Designing a nanobody against a PqqD family protein

An exposed strand edge beside a helical surface poses a mixed chemical problem: the backbone offers hydrogen bonds that need precise alignment, while the neighbouring side chains offer an uneven, partly nonpolar surface to cover. A nanobody of 125 residues faced such a site on a PqqD family protein from the Terrabacteria group. All structures and binding outcomes here came from prediction, and none was measured.

Target sequence: MKLKSSFVTHNTDAEHVMISVDSQAFSGLVRSNSTAAYIVEMLKAGATESQLVGACLERYEVDELEAQAGVAYVLEMLRAIDALDE

Starting nanobody: EVQLVESGGGVVQPGGSLRLSCAASGFTSSNFVMYWYRQAAGIERELIASIYGDALELYVDSVKGRFTISRDNSENTMYLQMNSLRAEDTGLYYCAKTARGRYGIARNASDMDYWGQGTLVTVSS

Structure prediction before any mutation:
Amino acid sequence: MKLKSSFVTHNTDAEHVMISVDSQAFSGLVRSNSTAAYIVEMLKAGATESQLVGACLERYEVDELEAQAGVAYVLEMLRAIDALDE
Amino acid sequence: EVQLVESGGGVVQPGGSLRLSCAASGFTSSNFVMYWYRQAAGIERELIASIYGDALELYVDSVKGRFTISRDNSENTMYLQMNSLRAEDTGLYYCAKTARGRYGIARNASDMDYWGQGTLVTVSS
């Protein structure tokens, strides 16, 4: 799965924002925490759900259930706004 | 029994601010995606913002940069801070949720299973 190229991100130490440019499914703004932003950045190059979970386990002090839940939340939102190429 | 009760609406001048509350009972609101909708006279309800746990906030173009969604889990309450209000923000504001937990996807108003009664916001000079 991969983030659609019509979505662009802006990430700083203080904020994580994604907007759609020329998207038919969603026109608005997504504000995210740093963990969600990390997952979205990996999706720019493409990743499987298993790869996203593995990356979160490696980067954060969380167990597998927490990583799976966090990844599922982010993917669910991205699907709801049609931001994923699957 | 699941209930959603909105409050905080009122009359305000253009450029003013209001903070709406959505008090939840009968469920733990942090386990659900929570939504704010508004309805102007003669128009269908429109999604304006939603909150996905503590990870993500979504805003439509008409409110981005002016409205902020948040929640207080100790009070089981969601908020909508509305700044820089405009006449076109006038309407009835609803909070809503689906029956599904955090994995429920809602794409439009017909997907919502529970609605509050609404709180009226009037922006006039």

Residues are numbered sequentially along each chain, not by an antibody scheme. In the starting model, the binder's CDR2 loop ran along the target strand, with Ala55, Glu57 and Tyr59 making backbone hydrogen bonds to target Asn33, Arg31 and Leu29, respectively. Between them, binder Leu56 lay against target Ser32, Ala36, Val74 and Met77, and binder Leu58 against target Phe26. The CDR3 loop reached the target helix around Tyr73 and Ala80. Each round applied edits to the current lead, the best binder so far, beginning with this design.

1. The interface after Tyr59Leu/Arg102Tyr was predicted to be far less stable, and the starting design stayed. Tyr59 had rested on target Leu29, and Arg102 on target Tyr73. The edits removed an aromatic ring at the strand and a positive charge at the helix. The variant could not be placed reliably on the target, so the cost of each change remained unknown.

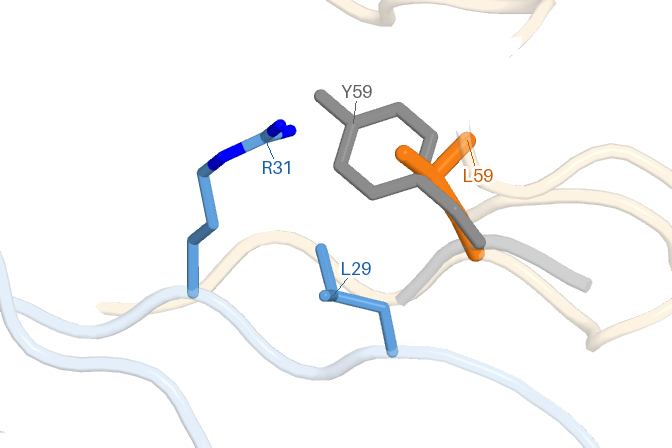
Tyr59Leu is shown near target Leu29 and Arg31, with the old side chain gray, the new one orange and target residues blue. Here and below, any dashes link polar atoms that lie close in one sampled model; a bond that most other predictions lack is treated as absent in the text.

2. The Ala55Ile/Leu56Tyr variant roughly paralleled the current lead in predicted binding and was not kept. Ile55 preserved the backbone bond to target Asn33. Tyr56 still touched target Ser32 and Met77, but not Ala36 or Val74. Binder Leu58 gained target Val30, while binder Tyr52 left target Met77. There was apparently room for a ring at position 56.

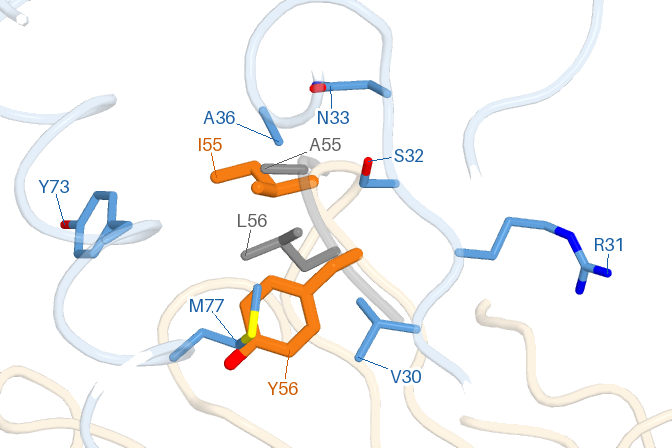
Ala55Ile/Leu56Tyr is shown with target Ser32, Asn33, Ala36 and Met77.

3. With Ala55Ile/Arg107Leu, the binder was expected to bind better, and this variant became the current lead. Ile55 kept the backbone bond to target Asn33. Arg107 had bonded to the backbone of target Arg79 and touched Ala80, whereas Leu107 settled against target Ile81. Binder Leu56 gained target Tyr73 and lost Ala36, and binder Tyr52 and Arg102 left target Met77 and Tyr73, respectively. Burying leucine against isoleucine offered a plausible benefit, although neither edit was tested alone.

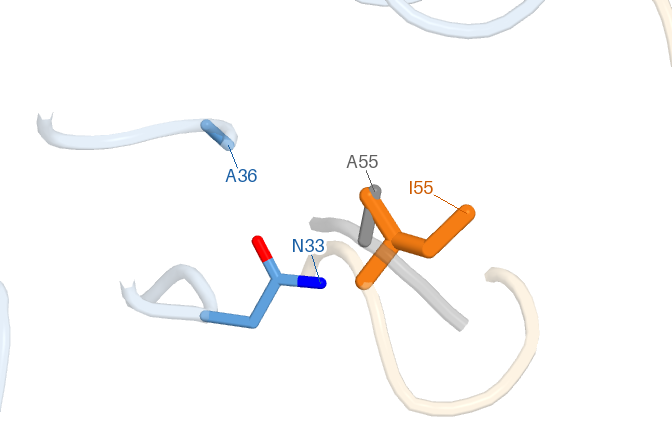
Ala55Ile is shown beside target Asn33 and Ala36.

4. Per the model, Ile55Asn/Leu107Arg probably lowered affinity, so it was dropped. Asn55 kept its backbone bond and added packing on target Asn33. Arg107 traded the contact with target Ile81 for its former bond to Arg79. Some starting contacts returned, but binder Tyr59 lost its packing on target Leu29 and Arg31. Both edits made nonpolar side chains polar, suggesting that at least one of these positions benefited from hydrophobic character.

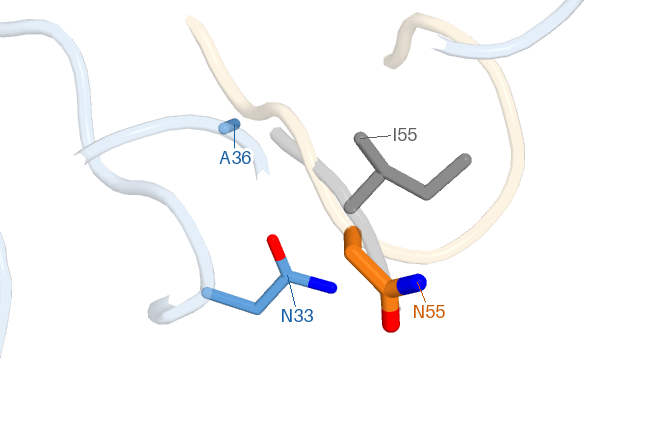
Ile55Asn appears next to target Asn33 and Ala36.

5. Here is what Asp54Tyr/Leu58Asn did in the prediction: it lowered affinity sharply, leaving the current lead in place. Asp54 had only grazed target Asn33, while Leu58 had lain against target Phe26. No dependable binding geometry emerged. An amide is a poor substitute for leucine against an aromatic ring, though the added bulk at position 54 could also have interfered.

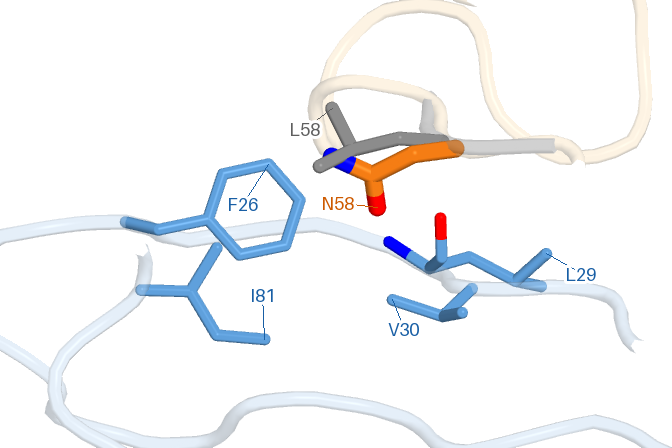
Leu58Asn is overlaid on the earlier pose, near target Phe26, Val30 and Ile81.

6. The modelled interface after Glu57Tyr/Tyr59Met was much less stable, and the edits were discarded. In the current lead, Glu57 formed a salt bridge with target Arg31, and Tyr59 leaned on both that arginine and target Leu29. The variant had no trustworthy pose. Removing the complementary charge and the neighbouring ring together may have left the strand pairing poorly supported.

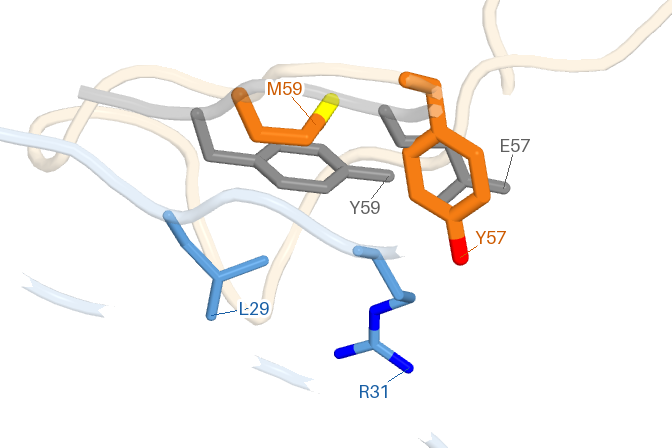
Glu57Tyr/Tyr59Met is drawn with target Leu29 and Arg31.

7. The Val33Ala/Leu56Val variant about matched the current lead in computed binding and did not replace it. Binder Val33, in CDR1, had touched target Tyr73, while alanine made no lasting contact. Val56 retained target Tyr73 and Met77 but lost Ser32, and binder Leu58 gained target Val30. Smaller nonpolar side chains thus seemed tolerable at both positions.

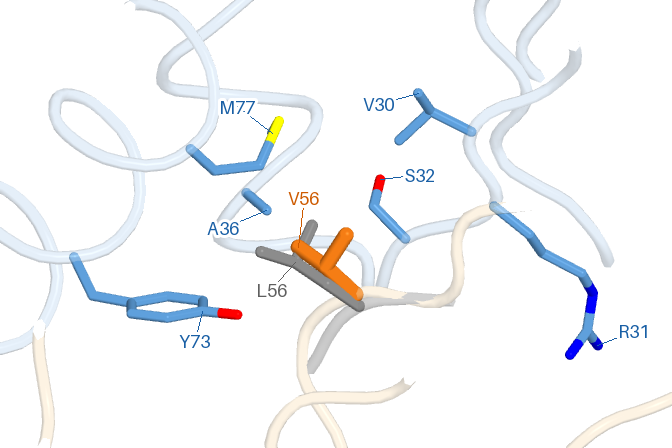
Leu56Val is shown among target Val30, Ser32, Tyr73 and Met77.

8. With Leu56Asp/Leu58Asp, the binder was expected to bind far worse, and both leucines were retained. Leu56 had contacted target Ser32, Tyr73 and Met77, and Leu58 target Phe26. The model found no convincing placement for the variant. Carboxylates on this largely nonpolar surface would have to shed water with little compensation, a likely reason for the loss.

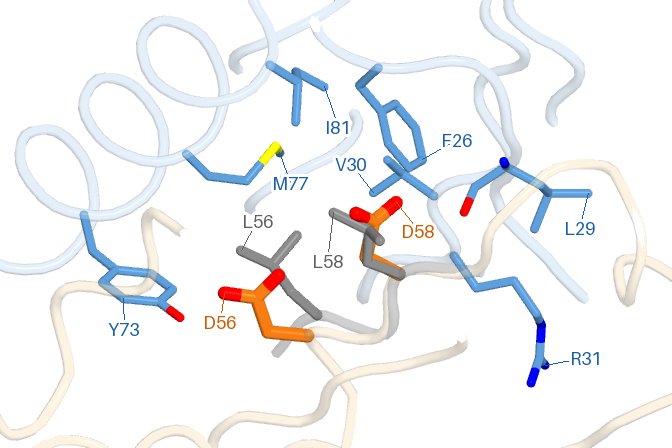
Leu56Asp/Leu58Asp is overlaid on the earlier pose, with target Phe26, Tyr73 and Met77.

9. Per the model, Asp54Glu/Leu56Asp probably lowered affinity greatly, and it was set aside. The complex was too uncertain to read new contacts from. Glu54 conserved the charge of a residue that had scarcely reached target Asn33, whereas Asp56 put a charge where leucine had covered target Tyr73 and Met77. Chemistry made Asp56 the stronger suspect, without isolating it.

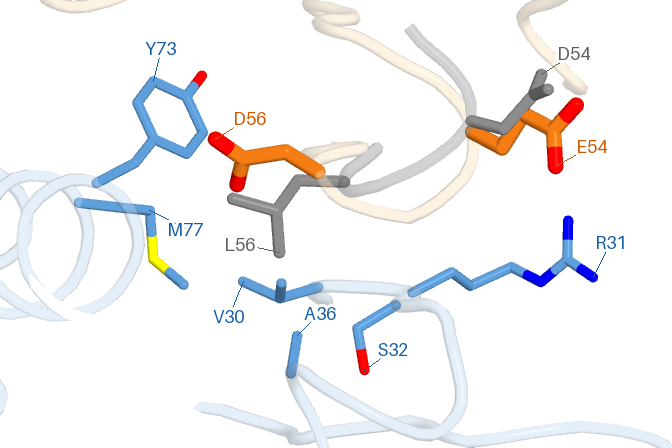
Asp54Glu/Leu56Asp is superimposed on the earlier pose, near target Ser32, Tyr73 and Met77.

10. The predicted effect of Leu56Gln/Tyr59His was a steep fall in affinity, so the current lead stood. The variant lacked a well-defined binding position. Glutamine brought an amide to the position facing target Tyr73 and Met77, and histidine offered target Leu29 and Arg31 a smaller, more polar ring. Added polarity may therefore have been costly even without a full charge.

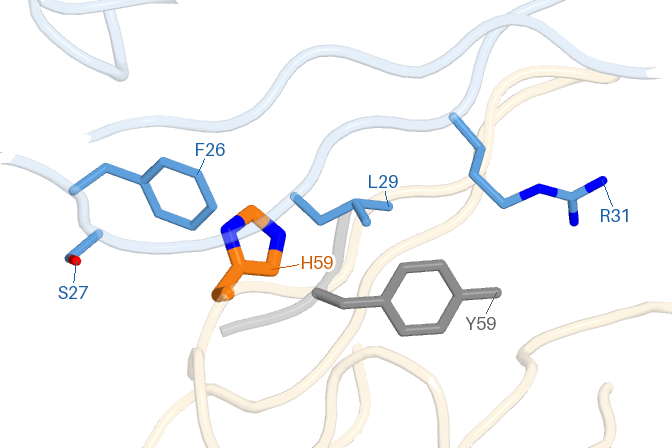
Tyr59His is overlaid on the earlier pose, beside target Leu29 and Arg31.

11. The interface after Ile105Leu/Leu107Arg was computed to be less stable, and neither edit was kept. Ile105 had touched target Tyr73 and Met77, while Leu105 touched Met77 and Ala80. Arg107 gave up leucine's packing on target Ile81 and merely brushed target Phe26, Ala80 and Ile81. As in round 4, restoring arginine accompanied a decline, consistent with a preference for leucine there.

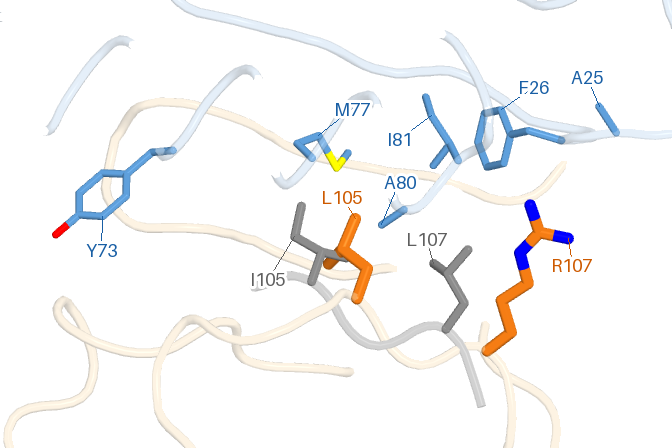
Ile105Leu/Leu107Arg appears with target Phe26, Tyr73, Met77, Ala80 and Ile81.

12. The Leu58Asp/Tyr59Pro variant greatly underperformed the current lead in predicted binding and was dropped. No reliable complex was obtained, but both edits had chemical drawbacks. Aspartate replaced the nonpolar partner of target Phe26. Proline removed the ring lying on target Leu29 and Arg31 and, having no backbone amide hydrogen, may also have disrupted strand pairing with target Leu29.

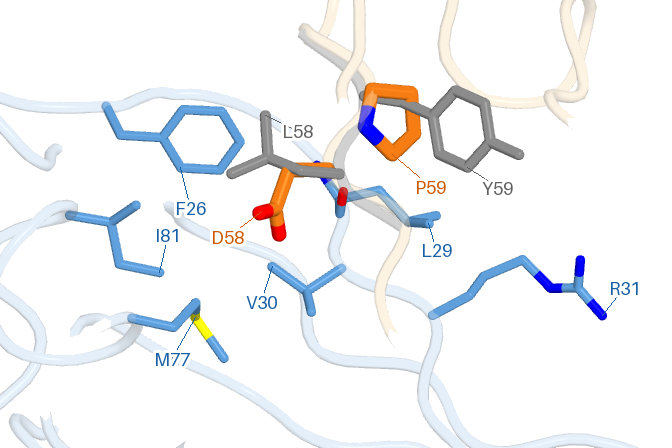
Leu58Asp/Tyr59Pro is superimposed on the earlier pose, with target Phe26, Leu29 and Arg31.

13. With Leu56Ile/Leu58Phe, the binder was expected to bind much worse, and the current lead was unchanged. The leucines had met target Ser32, Tyr73, Met77 and Phe26, but their replacements could not be positioned with confidence. Since both edits preserved hydrophobicity, shape probably mattered too: isoleucine branches closer to the backbone, and phenylalanine is larger and more rigid.

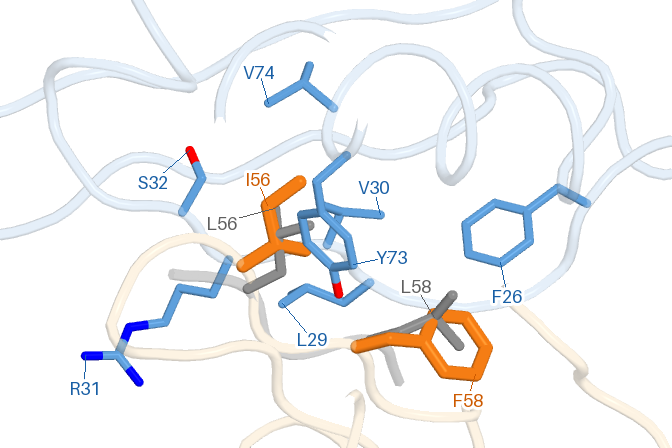
Leu56Ile/Leu58Phe is drawn with target Phe26, Val30, Ser32 and Tyr73.

14. Per the model, Tyr59Val/Leu107Trp probably lowered affinity by a wide margin, and it was not adopted. The variant's placement was uncertain. Valine may have been too short to cover target Leu29 and Arg31 as tyrosine had, and tryptophan may have been too large for leucine's place against target Ile81.

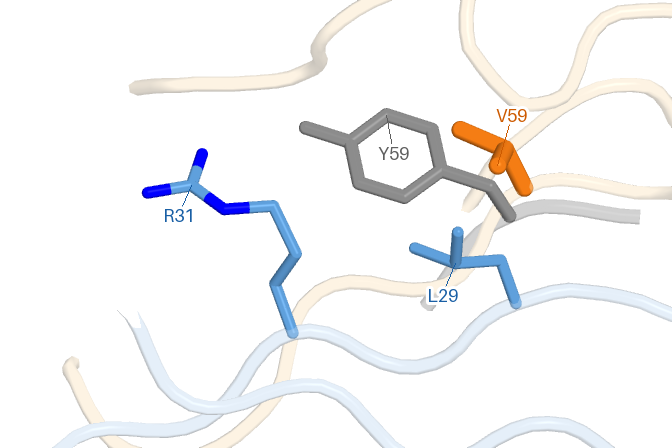
Tyr59Val is shown next to target Leu29 and Arg31.

15. Here is what Tyr52Phe/Leu56Tyr did in the prediction: it raised affinity greatly, and the variant became the current lead. Phe52 stayed against target Tyr73, now without a hydroxyl. Tyr56 kept target Ser32 and Met77 but gave up Tyr73. That target ring gained binder Ile55 and Arg102 as partners and lost binder Val33. Binder Leu58 added target Val30, while binder Tyr59 left target Arg31. Because Tyr56 had brought no net gain in round 2, the benefit plausibly came from Phe52 or from the way the edits fitted together in this background.

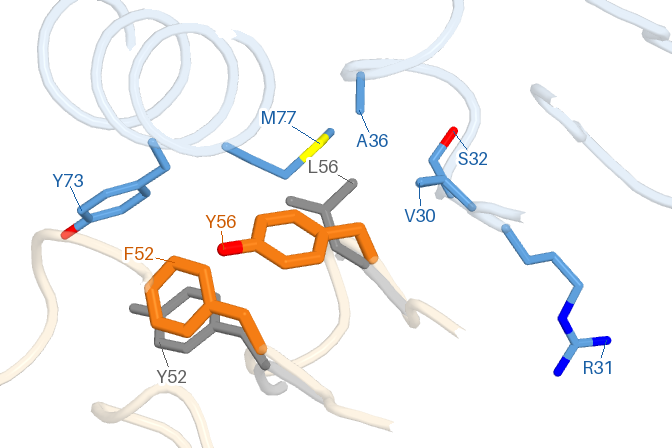
Tyr52Phe/Leu56Tyr appears among target Val30, Ser32, Tyr73 and Met77.

16. The modelled interface after Phe32His/Thr98Lys was about as stable as before, and the edits were not carried forward. Neither binder position, one in CDR1 and one in CDR3, held a persistent target contact before or after, which probably explained the tolerance. Binder Arg102 lost its contact with target Tyr73 at no evident cost.

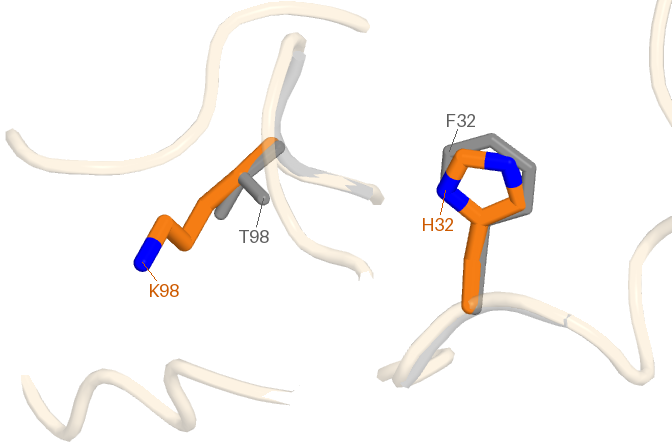
Phe32His/Thr98Lys is shown with no target residue close enough to draw.

17. The Phe52Tyr/Ile55Leu variant fell far below the current lead in predicted binding and was discarded. Both positions still lay against target Tyr73, Leu55 kept the backbone bond to target Asn33, and Tyr52 even added a hydrogen bond to target Tyr73. The contacts did not explain the loss. The cost of burying a hydroxyl and the altered branching at position 55 were both possible causes.

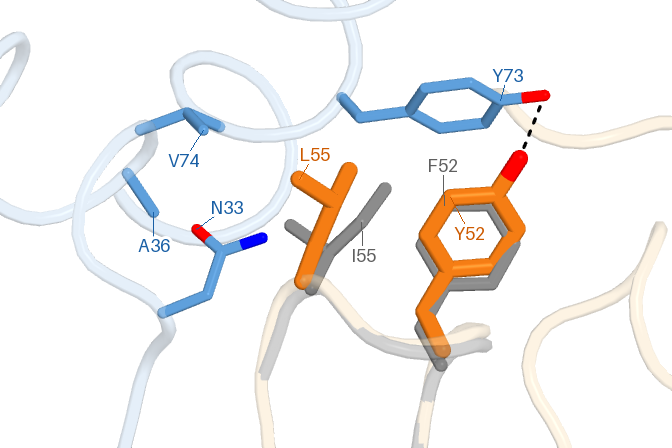
Phe52Tyr/Ile55Leu is drawn with target Asn33, Ala36, Tyr73 and Val74.

18. With Ile55Leu/Glu57Tyr, the binder was expected to bind far worse, so the current lead remained. Leu55 preserved the contacts with target Asn33 and Tyr73. Tyr57 kept the backbone bond to target Arg31 but replaced the salt bridge with packing, and binder Ile105 gained target Ala80. The lost charge pair was a plausible cause, as in round 6, although Leu55 had also featured in the decline of round 17.

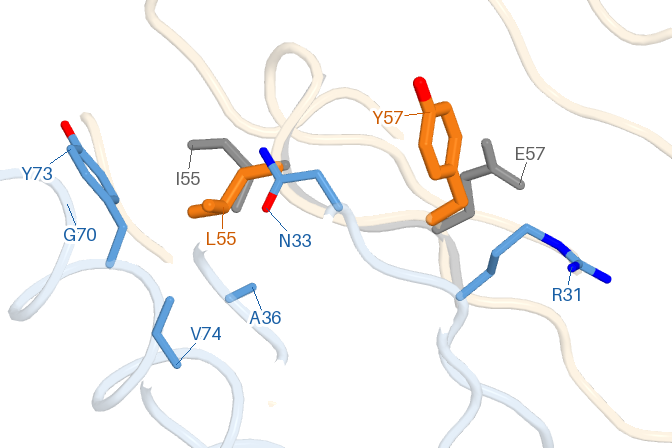
Ile55Leu/Glu57Tyr is shown near target Arg31, Asn33 and Tyr73.

19. Per the model, Leu58Met/Tyr59Ile probably lowered affinity sharply, and it was not kept. Met58 retained target Phe26 and Val30 and also reached Met77 and Ile81. Ile59 kept both its backbone bond and its packing with target Leu29, and binder Ile105 gained target Ala80. These broader contacts did not account for the result. Methionine's flexibility or the missing aromatic ring may have outweighed them.

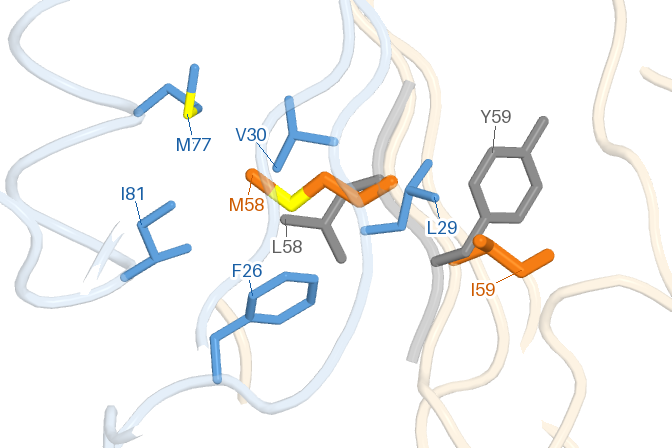
Leu58Met/Tyr59Ile appears with target Phe26, Leu29, Val30, Met77 and Ile81.

The best design overall came from round 15 and carried Tyr52Phe/Ala55Ile/Leu56Tyr/Arg107Leu. Its predicted binding was far better than that of the start, and its interface was modelled with confidence.

Final nanobody: EVQLVESGGGVVQPGGSLRLSCAASGFTSSNFVMYWYRQAAGIERELIASIFGDIYELYVDSVKGRFTISRDNSENTMYLQMNSLRAEDTGLYYCAKTARGRYGIALNASDMDYWGQGTLVTVSS

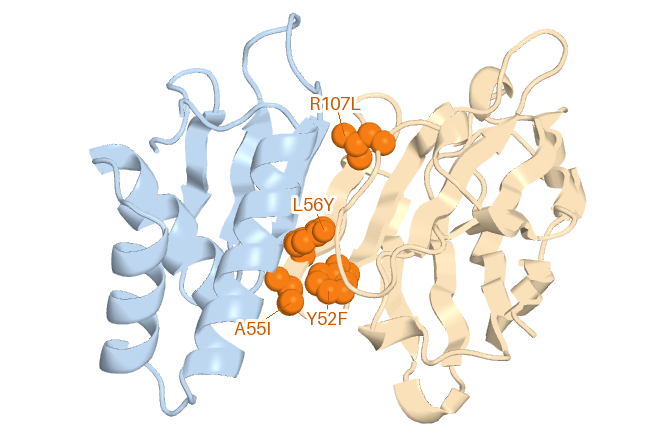
The whole final complex is shown with the target pale blue, the binder pale orange and the side chains that differ from the start as orange spheres.

The predictions favored a binder that paired with the target strand through the backbones of positions 55, 57 and 59. Binder Asp54 added a hydrogen bond to target Asn33 at one end. At the other, framework Asp61 bonded to target Ser27 and Gly28, and framework Lys64 touched target Leu29, though neither was varied. Along the strand, the favored side chains were glutamate at 57 opposite target Arg31, leucine at 58 against target Phe26 and Val30, and tyrosine at 59 over target Leu29. Every variant that altered one of these three was predicted to bind far worse, always with a second edit present.

Toward the helix, the predictions favored nonpolar and aromatic side chains: binder Phe52 and Ile55 against target Tyr73, binder Tyr56 and Ile105 against target Met77, and binder Leu107 against target Ile81. Binder Arg102 and Tyr103 completed the cover around target Tyr73, and position 56 also accommodated leucine or valine in earlier backgrounds.

Within the limits of paired edits, the predictions argued against carboxylates or amides at binder positions 56 and 58, proline in the paired strand, and a return to arginine at 107. They also discouraged treating hydrophobic residues as interchangeable at 55, 58 and 59, where the particular shape of a side chain appeared to matter more than how many target residues it touched.